User: How can a nanobody grip a surface that mixes oily aromatic rings with charged side chains that favor water? The target is a RusA family crossover junction endodeoxyribonuclease from Alphaproteobacteria.

Target: MSVELEFPIEFVVQGTPVSLQAKRAEALKAWRTRVREASYSGLPEGHFSTDRPVSVTLYYFPDGQMQGDVDNIVKPVLDALCRHIYFDDHQVERVWVQKFEPGRLFEFRQPSKALSEALTGPKPLLYVRLGDDPTEGLV

Starting nanobody: QLQLVESGGGLVQAGGSLRLSCTASGSIDEAGWFRQGPGKEREFVAVIYGDDDYTYYVDSVKGRFTISRDNAKNTLYLQMNSLKSEDTAVYYCAARGLFGGRATPYWGKGTRVTVSS

Co-folded model of the target and the binder:
């Protein structure tokens, strides 16, 4: 049994992401806890954080038109995963964040099982994917 | 290089308790306990993450075992209550040093726990 992480790591966080600009500290703390707890569905038992470079993909699926800016949901998620999945936030080489509001058509080519479940699951939710190849998706 | 030394193992009757200790030669960050039963592969038991001390346990020990640490003493603990014969194993401490630079954790040599019925 290996304690080292294998990539990709995927999980879904139910609920509305809390913005970095949230005015109540307890809401931000609760959101970070929800992110960390949700991450265990995509992790092996007994993992240790990686010291390798990582890439992060965030797909937010709101239940209506998103309030606020999509980039403001990034930092709270990264903070929740620091010293848990990766050791230091300098390891995050790339972040892709995108919202997918209802009523618009989007096509995902060959979605993973986790992403497929997110697509059909109750909204709002945040899909999270971590990879170990920071050049992934370069065009 | 981080060195880890386990202690506190021994023979105990089912239903009893033991407390394992793992003393590190330097500051630790994330750390955990693993065990290897007779004829089995090493398996995860418990881990404690980061400086907020978030903990996670294998299902078979939840509610019975408690992982904790004392950063001033560079020591990790595993309190084992309501022990069962299935808990018989060599228990290993694993930890990453606070001043990381390795992908893999350091491991102790283990301490034996035997639970008799």
């Amino acid at each position: 049994m290996s304690v080292e992480l294998e990539f990709p790591i995927e999980f879904v966080v139910q609920g509305t992401p809390v913005s970095l600009q949230a005015k109540r500290a307890e809401a931000l703390k609760a959101w970070r806890t929800r992110v960390r707890e949700a991450s265990y569905s995509g992790l092996p038992e007994g993992h240790f954080s990686t010291d390798r470079p990582v890439s992060v993909t965030l797909y937010y699926f709101p239940d209506g038109q998103m309030q606020g800016d999509v980039d403001n949901i990034v930092k709270p998620v990264l903070d929740a995963l620091c010293r848990h999945i990766y050791f230091d936030d300098h390891q995050v080489e790339r972040v892709w964040v995108q919202k997918f509001e209802p009523g618009r058509l989007f096509e995902f080519r060959q979605p993973s099982k986790a992403l497929s479940e997110a697509l059909t699951g109750p909204k709002p939710l945040l899909y999270v994917r971590l990879g170990d190849d920071p050049t992934e998706g370069l065009v | 290089q981080l060195q880890l030394v386990e202690s506190g193992g021994g023979l105990v009757q089912a239903g009893g308790s033991l407390r394992l200790s793992c003393t590190a030669s330097g500051s630790i960050d994330e750390a955990g306990w693993f065990r290897q039963g007779p004829g089995k592969e090493r398996e995860f038991v418990a881990v404690i993450y980061g400086d907020d001390d978030y903990t996670y346990y294998v299902d078979s020990v939840k509610g019975r075992f408690t992982i904790s640490r004392d950063n001033a003493k560079n020591t990790l603990y595993l309190q084992m209550n309501s022990l069962k014969s299935e808990d018989t194993a060599v228990y290993y401490c694993a930890a990453r040093g606070l001043f990381g630079g390795r992908a893999t954790p350091y491991w102790g040599k283990g301490t034996r726990v035997t639970v008799s019925s």

Expert: It must cover the rings while leaving polar groups a partner or access to water. All structures and outcomes here are computed and would need experimental confirmation. Numbering runs sequentially along each chain, not by an antibody scheme, and edits are always to the binder.

User: Would you expect Tyr54→Phe to loosen the binder's hold?

Expert: No, the predicted hold is about the same. Without its hydroxyl, the ring still rests against target Glu37 and Tyr40, though it leaves Arg36. The starting design remains the baseline.

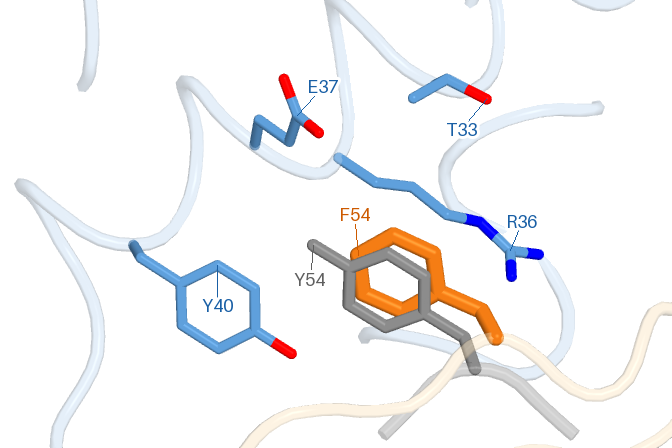
Tyr54→Phe, with the old side chain gray, the new one orange, and target Thr33, Arg36, Glu37 and Tyr40 blue. Only one of the repeated predictions is pictured each time, with dashes for its possible hydrogen bonds; the text goes by what most predictions agree on, which may be fewer bonds.

User: Would Glu30→Leu + Pro105→Lys help or hurt?

Expert: Hurt, the predictions say. Binder Glu30 hydrogen-bonds to target Ser49, and both original residues touch target Phe48. Leucine cannot make those side-chain bonds, but the variant has no reliable placement, so the cause is uncertain.

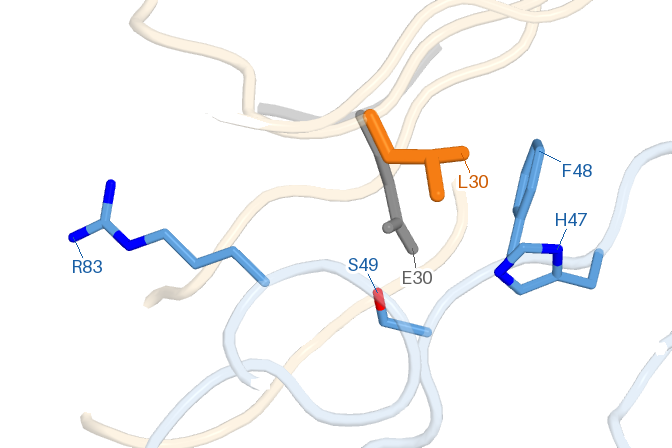
Glu30→Leu beside target His47, Phe48, Ser49 and Arg83.

User: Would swapping the baseline for Asp29→Gln improve our hit?

Expert: No, it is a lateral change in the model. A salt bridge to target Arg83 becomes a hydrogen bond and contact with Phe87 persists, suggesting that a neutral polar partner suffices.

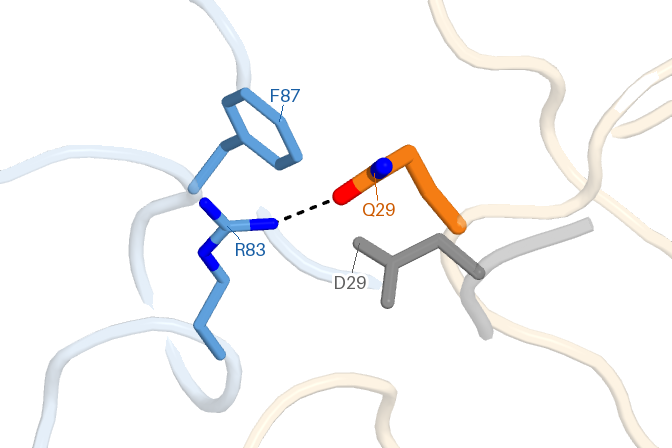
Asp29→Gln beside target Arg83 and Phe87.

User: Up, down, or flat: predicted binding after Gly101→Asn + Arg102→Lys?

Expert: Flat. Both original residues only graze target Asp51. Binder Asn101 finds no steady partner, while Lys102 meets target Phe87 but nears positive Arg83, so packing and repulsion may cancel.

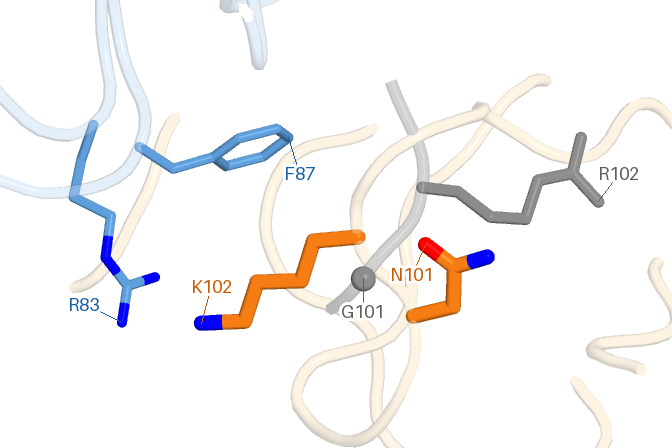
Gly101→Asn + Arg102→Lys near target Arg83 and Phe87, with the old binder laid onto the new pose.

User: What does Glu30→Gln + Ala31→Met do to affinity?

Expert: Nothing meaningful; computed affinity holds steady. Glutamine keeps the hydrogen bonds to target Ser49 and adds one to the Arg83 backbone, so the charge seems dispensable. Binder position 31 hardly reaches target Phe48 either way.

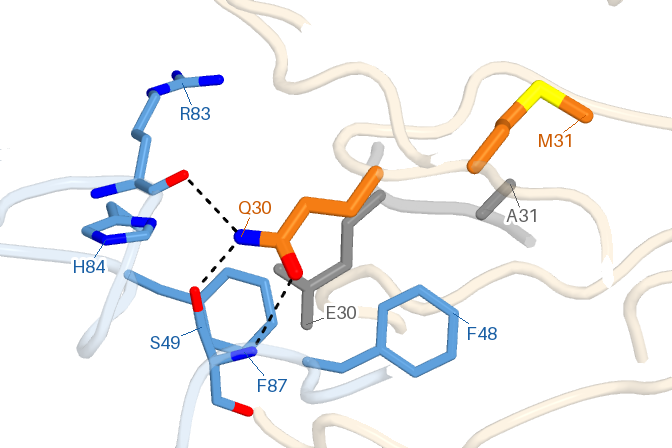
Glu30→Gln + Ala31→Met beside target Phe48, Ser49 and Arg83.

User: Does Tyr49→Phe + Arg96→Ala improve recognition?

Expert: Yes, predicted recognition improves greatly, making this the baseline. Binder Phe49 gives up hydrogen bonds to target His47 but still lies against His47 and His84. Binder position 96 trades a bond to the target Ser49 backbone and contact with Phe87 for packing against Phe48, while binder Glu30 reaches target Phe87. Shedding a bulky charge beside these rings may help, though neither edit is tested alone.

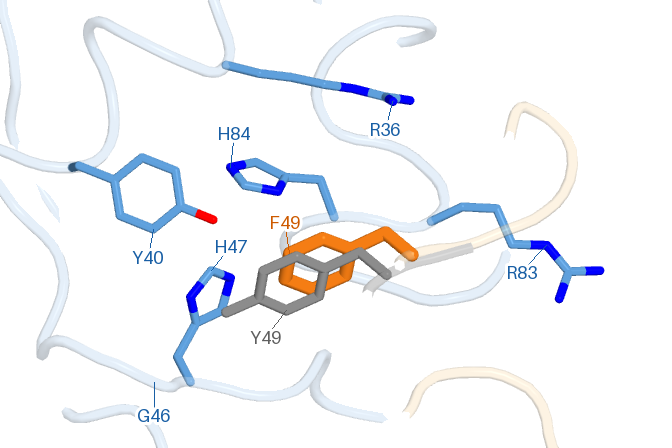
Tyr49→Phe among target Arg36, Tyr40, His47 and His84.

User: Would you expect binder Asp51→Glu + Tyr54→Lys to loosen the hold?

Expert: Yes, the modelled hold loosens sharply. In the baseline, binder Asp51 skims target Arg83, and Tyr54 leans on target Arg36. Lysine might repel that arginine, but the variant's position is too uncertain to assign blame.

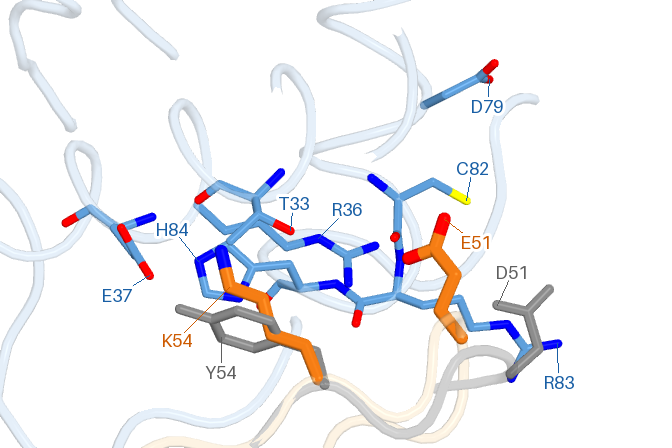
Asp51→Glu + Tyr54→Lys laid onto the earlier pose, near target Arg36, Glu37 and Arg83.

User: Would Tyr54→Phe help or hurt on this baseline?

Expert: Help, by the predictions, and it is carried forward. The ring now spans target Thr33 and Glu37 as well as Arg36. Binder Asp29 and Glu30 settle against target Arg83, binder Phe49 shifts from target His47 to Arg36, and binder Phe34 leaves target Val3. The same edit is neutral in the first round, so its value apparently depends on its surroundings.

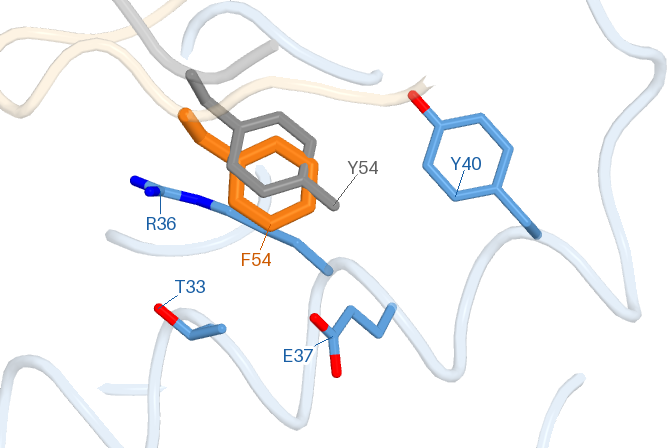
Tyr54→Phe beside target Thr33, Arg36, Glu37 and Tyr40.

User: Would switching to Gly50→Ala improve our hit?

Expert: No, it is a large predicted setback. Either residue only brushes target Arg83, yet binder Asp29 and Glu30 lose their packing there, and binder Phe49 leaves target Arg36. Glycine's small size or backbone freedom may let these residues seat properly.

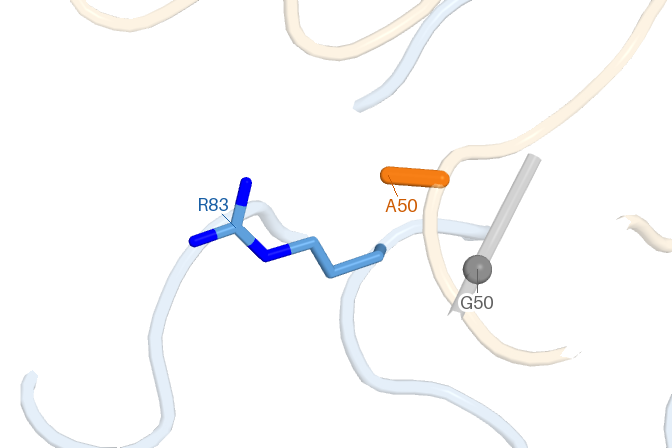
Gly50→Ala near target Arg83.

User: Is computed binding up, down, or flat after Leu98→Asp?

Expert: Flat. Aspartate largely lets go of target Phe87, while binder Arg102 gains contact with target Asp51. The leucine's contribution may be small, or offset by that gain.

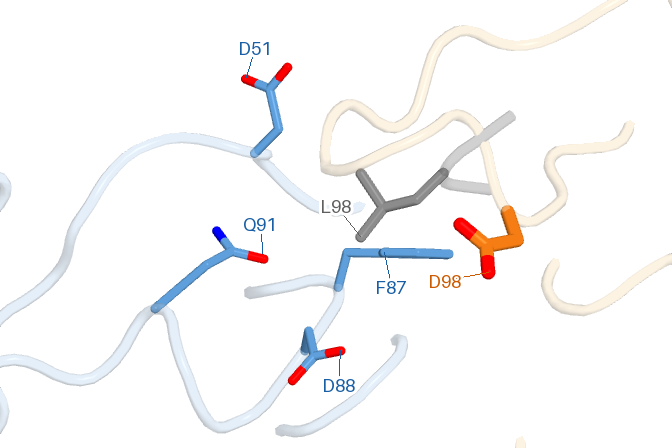
Leu98→Asp near target Asp51, Phe87, Asp88 and Gln91.

User: What does Asp52→Gln + Leu98→Phe do to affinity?

Expert: It lowers predicted affinity steeply. The salt bridge from binder position 52 to target Arg36 becomes a hydrogen bond, while binder position 98 still touches target Phe87. The lost charge is the likelier cause, but this round cannot separate the edits.

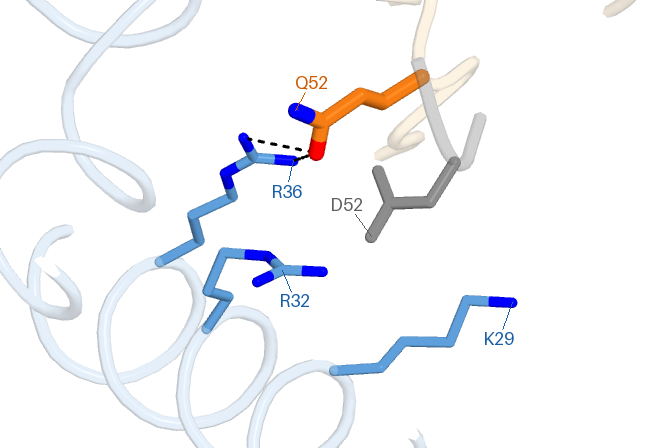
Asp52→Gln beside target Lys29, Arg32 and Arg36.

User: Does Asp52→Ala confer better recognition?

Expert: No, modelled recognition worsens. Alanine loses the salt bridge to target Arg36, and binder Asp51 takes it over, apparently without making up the loss. Binder Asp29, Glu30 and Phe49 also stop packing against the target's arginines.

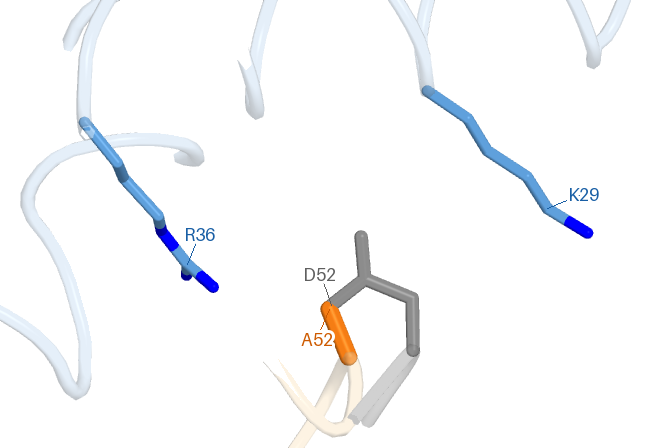
Asp52→Ala beside target Lys29 and Arg36.

User: Would you expect Ala96→Trp to loosen the hold?

Expert: No, the expected hold is essentially unchanged. Both residues contact target Phe48 and Phe87. Binder Trp107 gains contact with Phe48, while binder Glu30 loses its packing there and against target Ser49, plus its bond to that backbone. The extra bulk seems to trade one set of contacts for another.

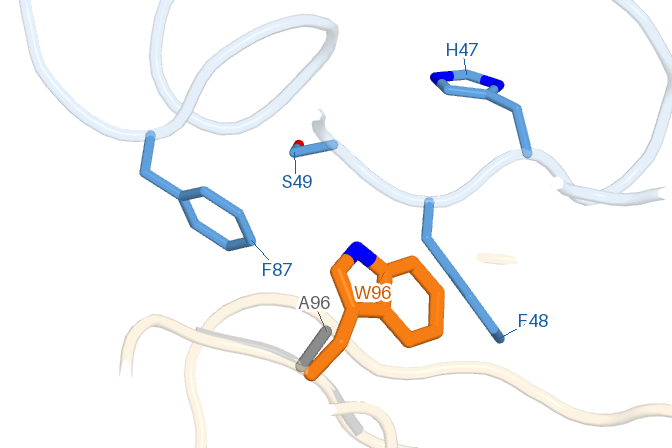
Ala96→Trp among target His47, Phe48, Ser49 and Phe87.

User: Would Tyr56→Thr + Ala95→Val help or hurt?

Expert: Hurt, in the model. Threonine still touches target Tyr40, while valine loses alanine's faint contact with target Phe48. Among several shifts elsewhere, binder Asp29 and Glu30 stop packing against target Arg83. The smaller side chain may cover Tyr40 less well, but either edit could be responsible.

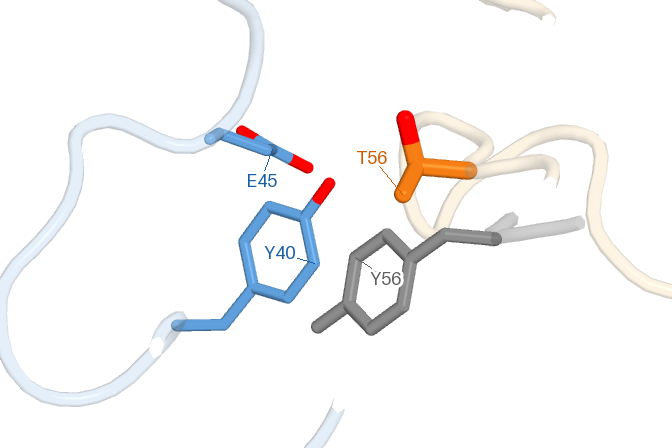
Tyr56→Thr beside target Tyr40 and Glu45.

User: Would replacing the baseline with Asp52→Trp improve our hit?

Expert: No, it is a predicted setback. Tryptophan lies against target Arg32 and Arg36 but forms no salt bridge, and binder Asp29, Glu30 and Phe49 again lose their arginine packing. Added surface seems a poor substitute for charge here.

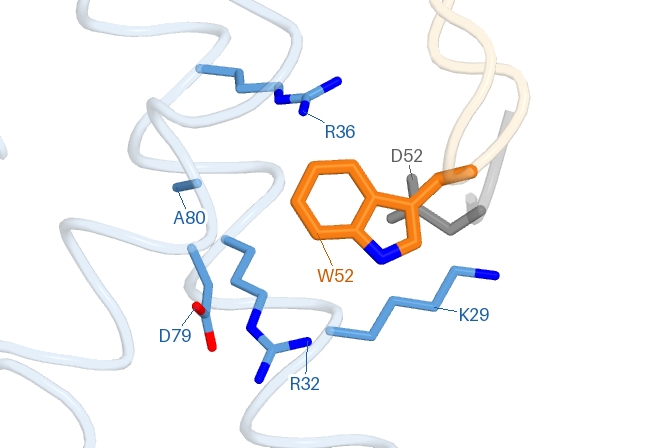
Asp52→Trp beside target Lys29, Arg32 and Arg36.

User: Up, down, or flat: predicted binding after Pro105→Thr?

Expert: Up, and the edit is kept. Proline scarcely reaches target Ser2 and Phe48, whereas threonine nestles against both and hydrogen-bonds to Ser2. Its hydroxyl and methyl groups plausibly suit this partly polar, partly oily spot.

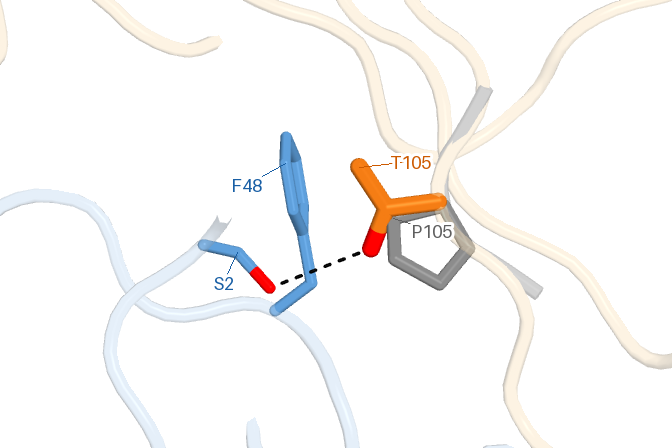
Pro105→Thr beside target Ser2 and Phe48.

User: Which design comes out best?

Expert: The one carrying Tyr49→Phe + Tyr54→Phe + Arg96→Ala + Pro105→Thr. It is predicted to bind far better than the start, with a confidently modelled interface.

Its sequence: QLQLVESGGGLVQAGGSLRLSCTASGSIDEAGWFRQGPGKEREFVAVIFGDDDFTYYVDSVKGRFTISRDNAKNTLYLQMNSLKSEDTAVYYCAAAGLFGGRATTYWGKGTRVTVSS

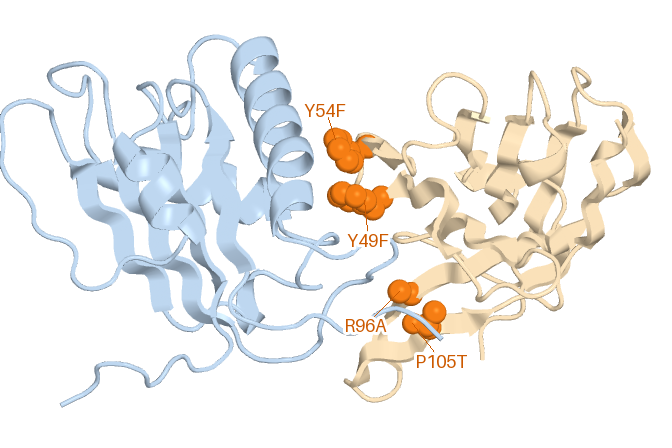
The final complex, with the target pale blue, the binder pale orange, and side chains that differ from the start as orange spheres.

User: What does this target want from a binder?

Expert: The predictions favor aromatic rings against the target helix bearing Arg36 and Tyr40, supplied by binder Phe49, Phe54 and Tyr56. Target Phe48 takes largely nonpolar cover from binder Phe34, Ala94 and Ala96, with tryptophan tolerated at 96. Binder Thr105 adds to that cover while bonding to target Ser2.

Among polar contacts, they favor binder Asp52 opposite target Arg36, and hydrogen-bonding side chains, charged or not, at binder positions 29 and 30 for target Arg83 and Ser49. Binder positions 98, 101 and 102 tolerate some change.

They argue against enlarging binder Gly50 or removing the charge at 52. Paired edits also cast doubt, less directly, on leucine at 30, lysine at 54 or 105, and losing the ring at 56.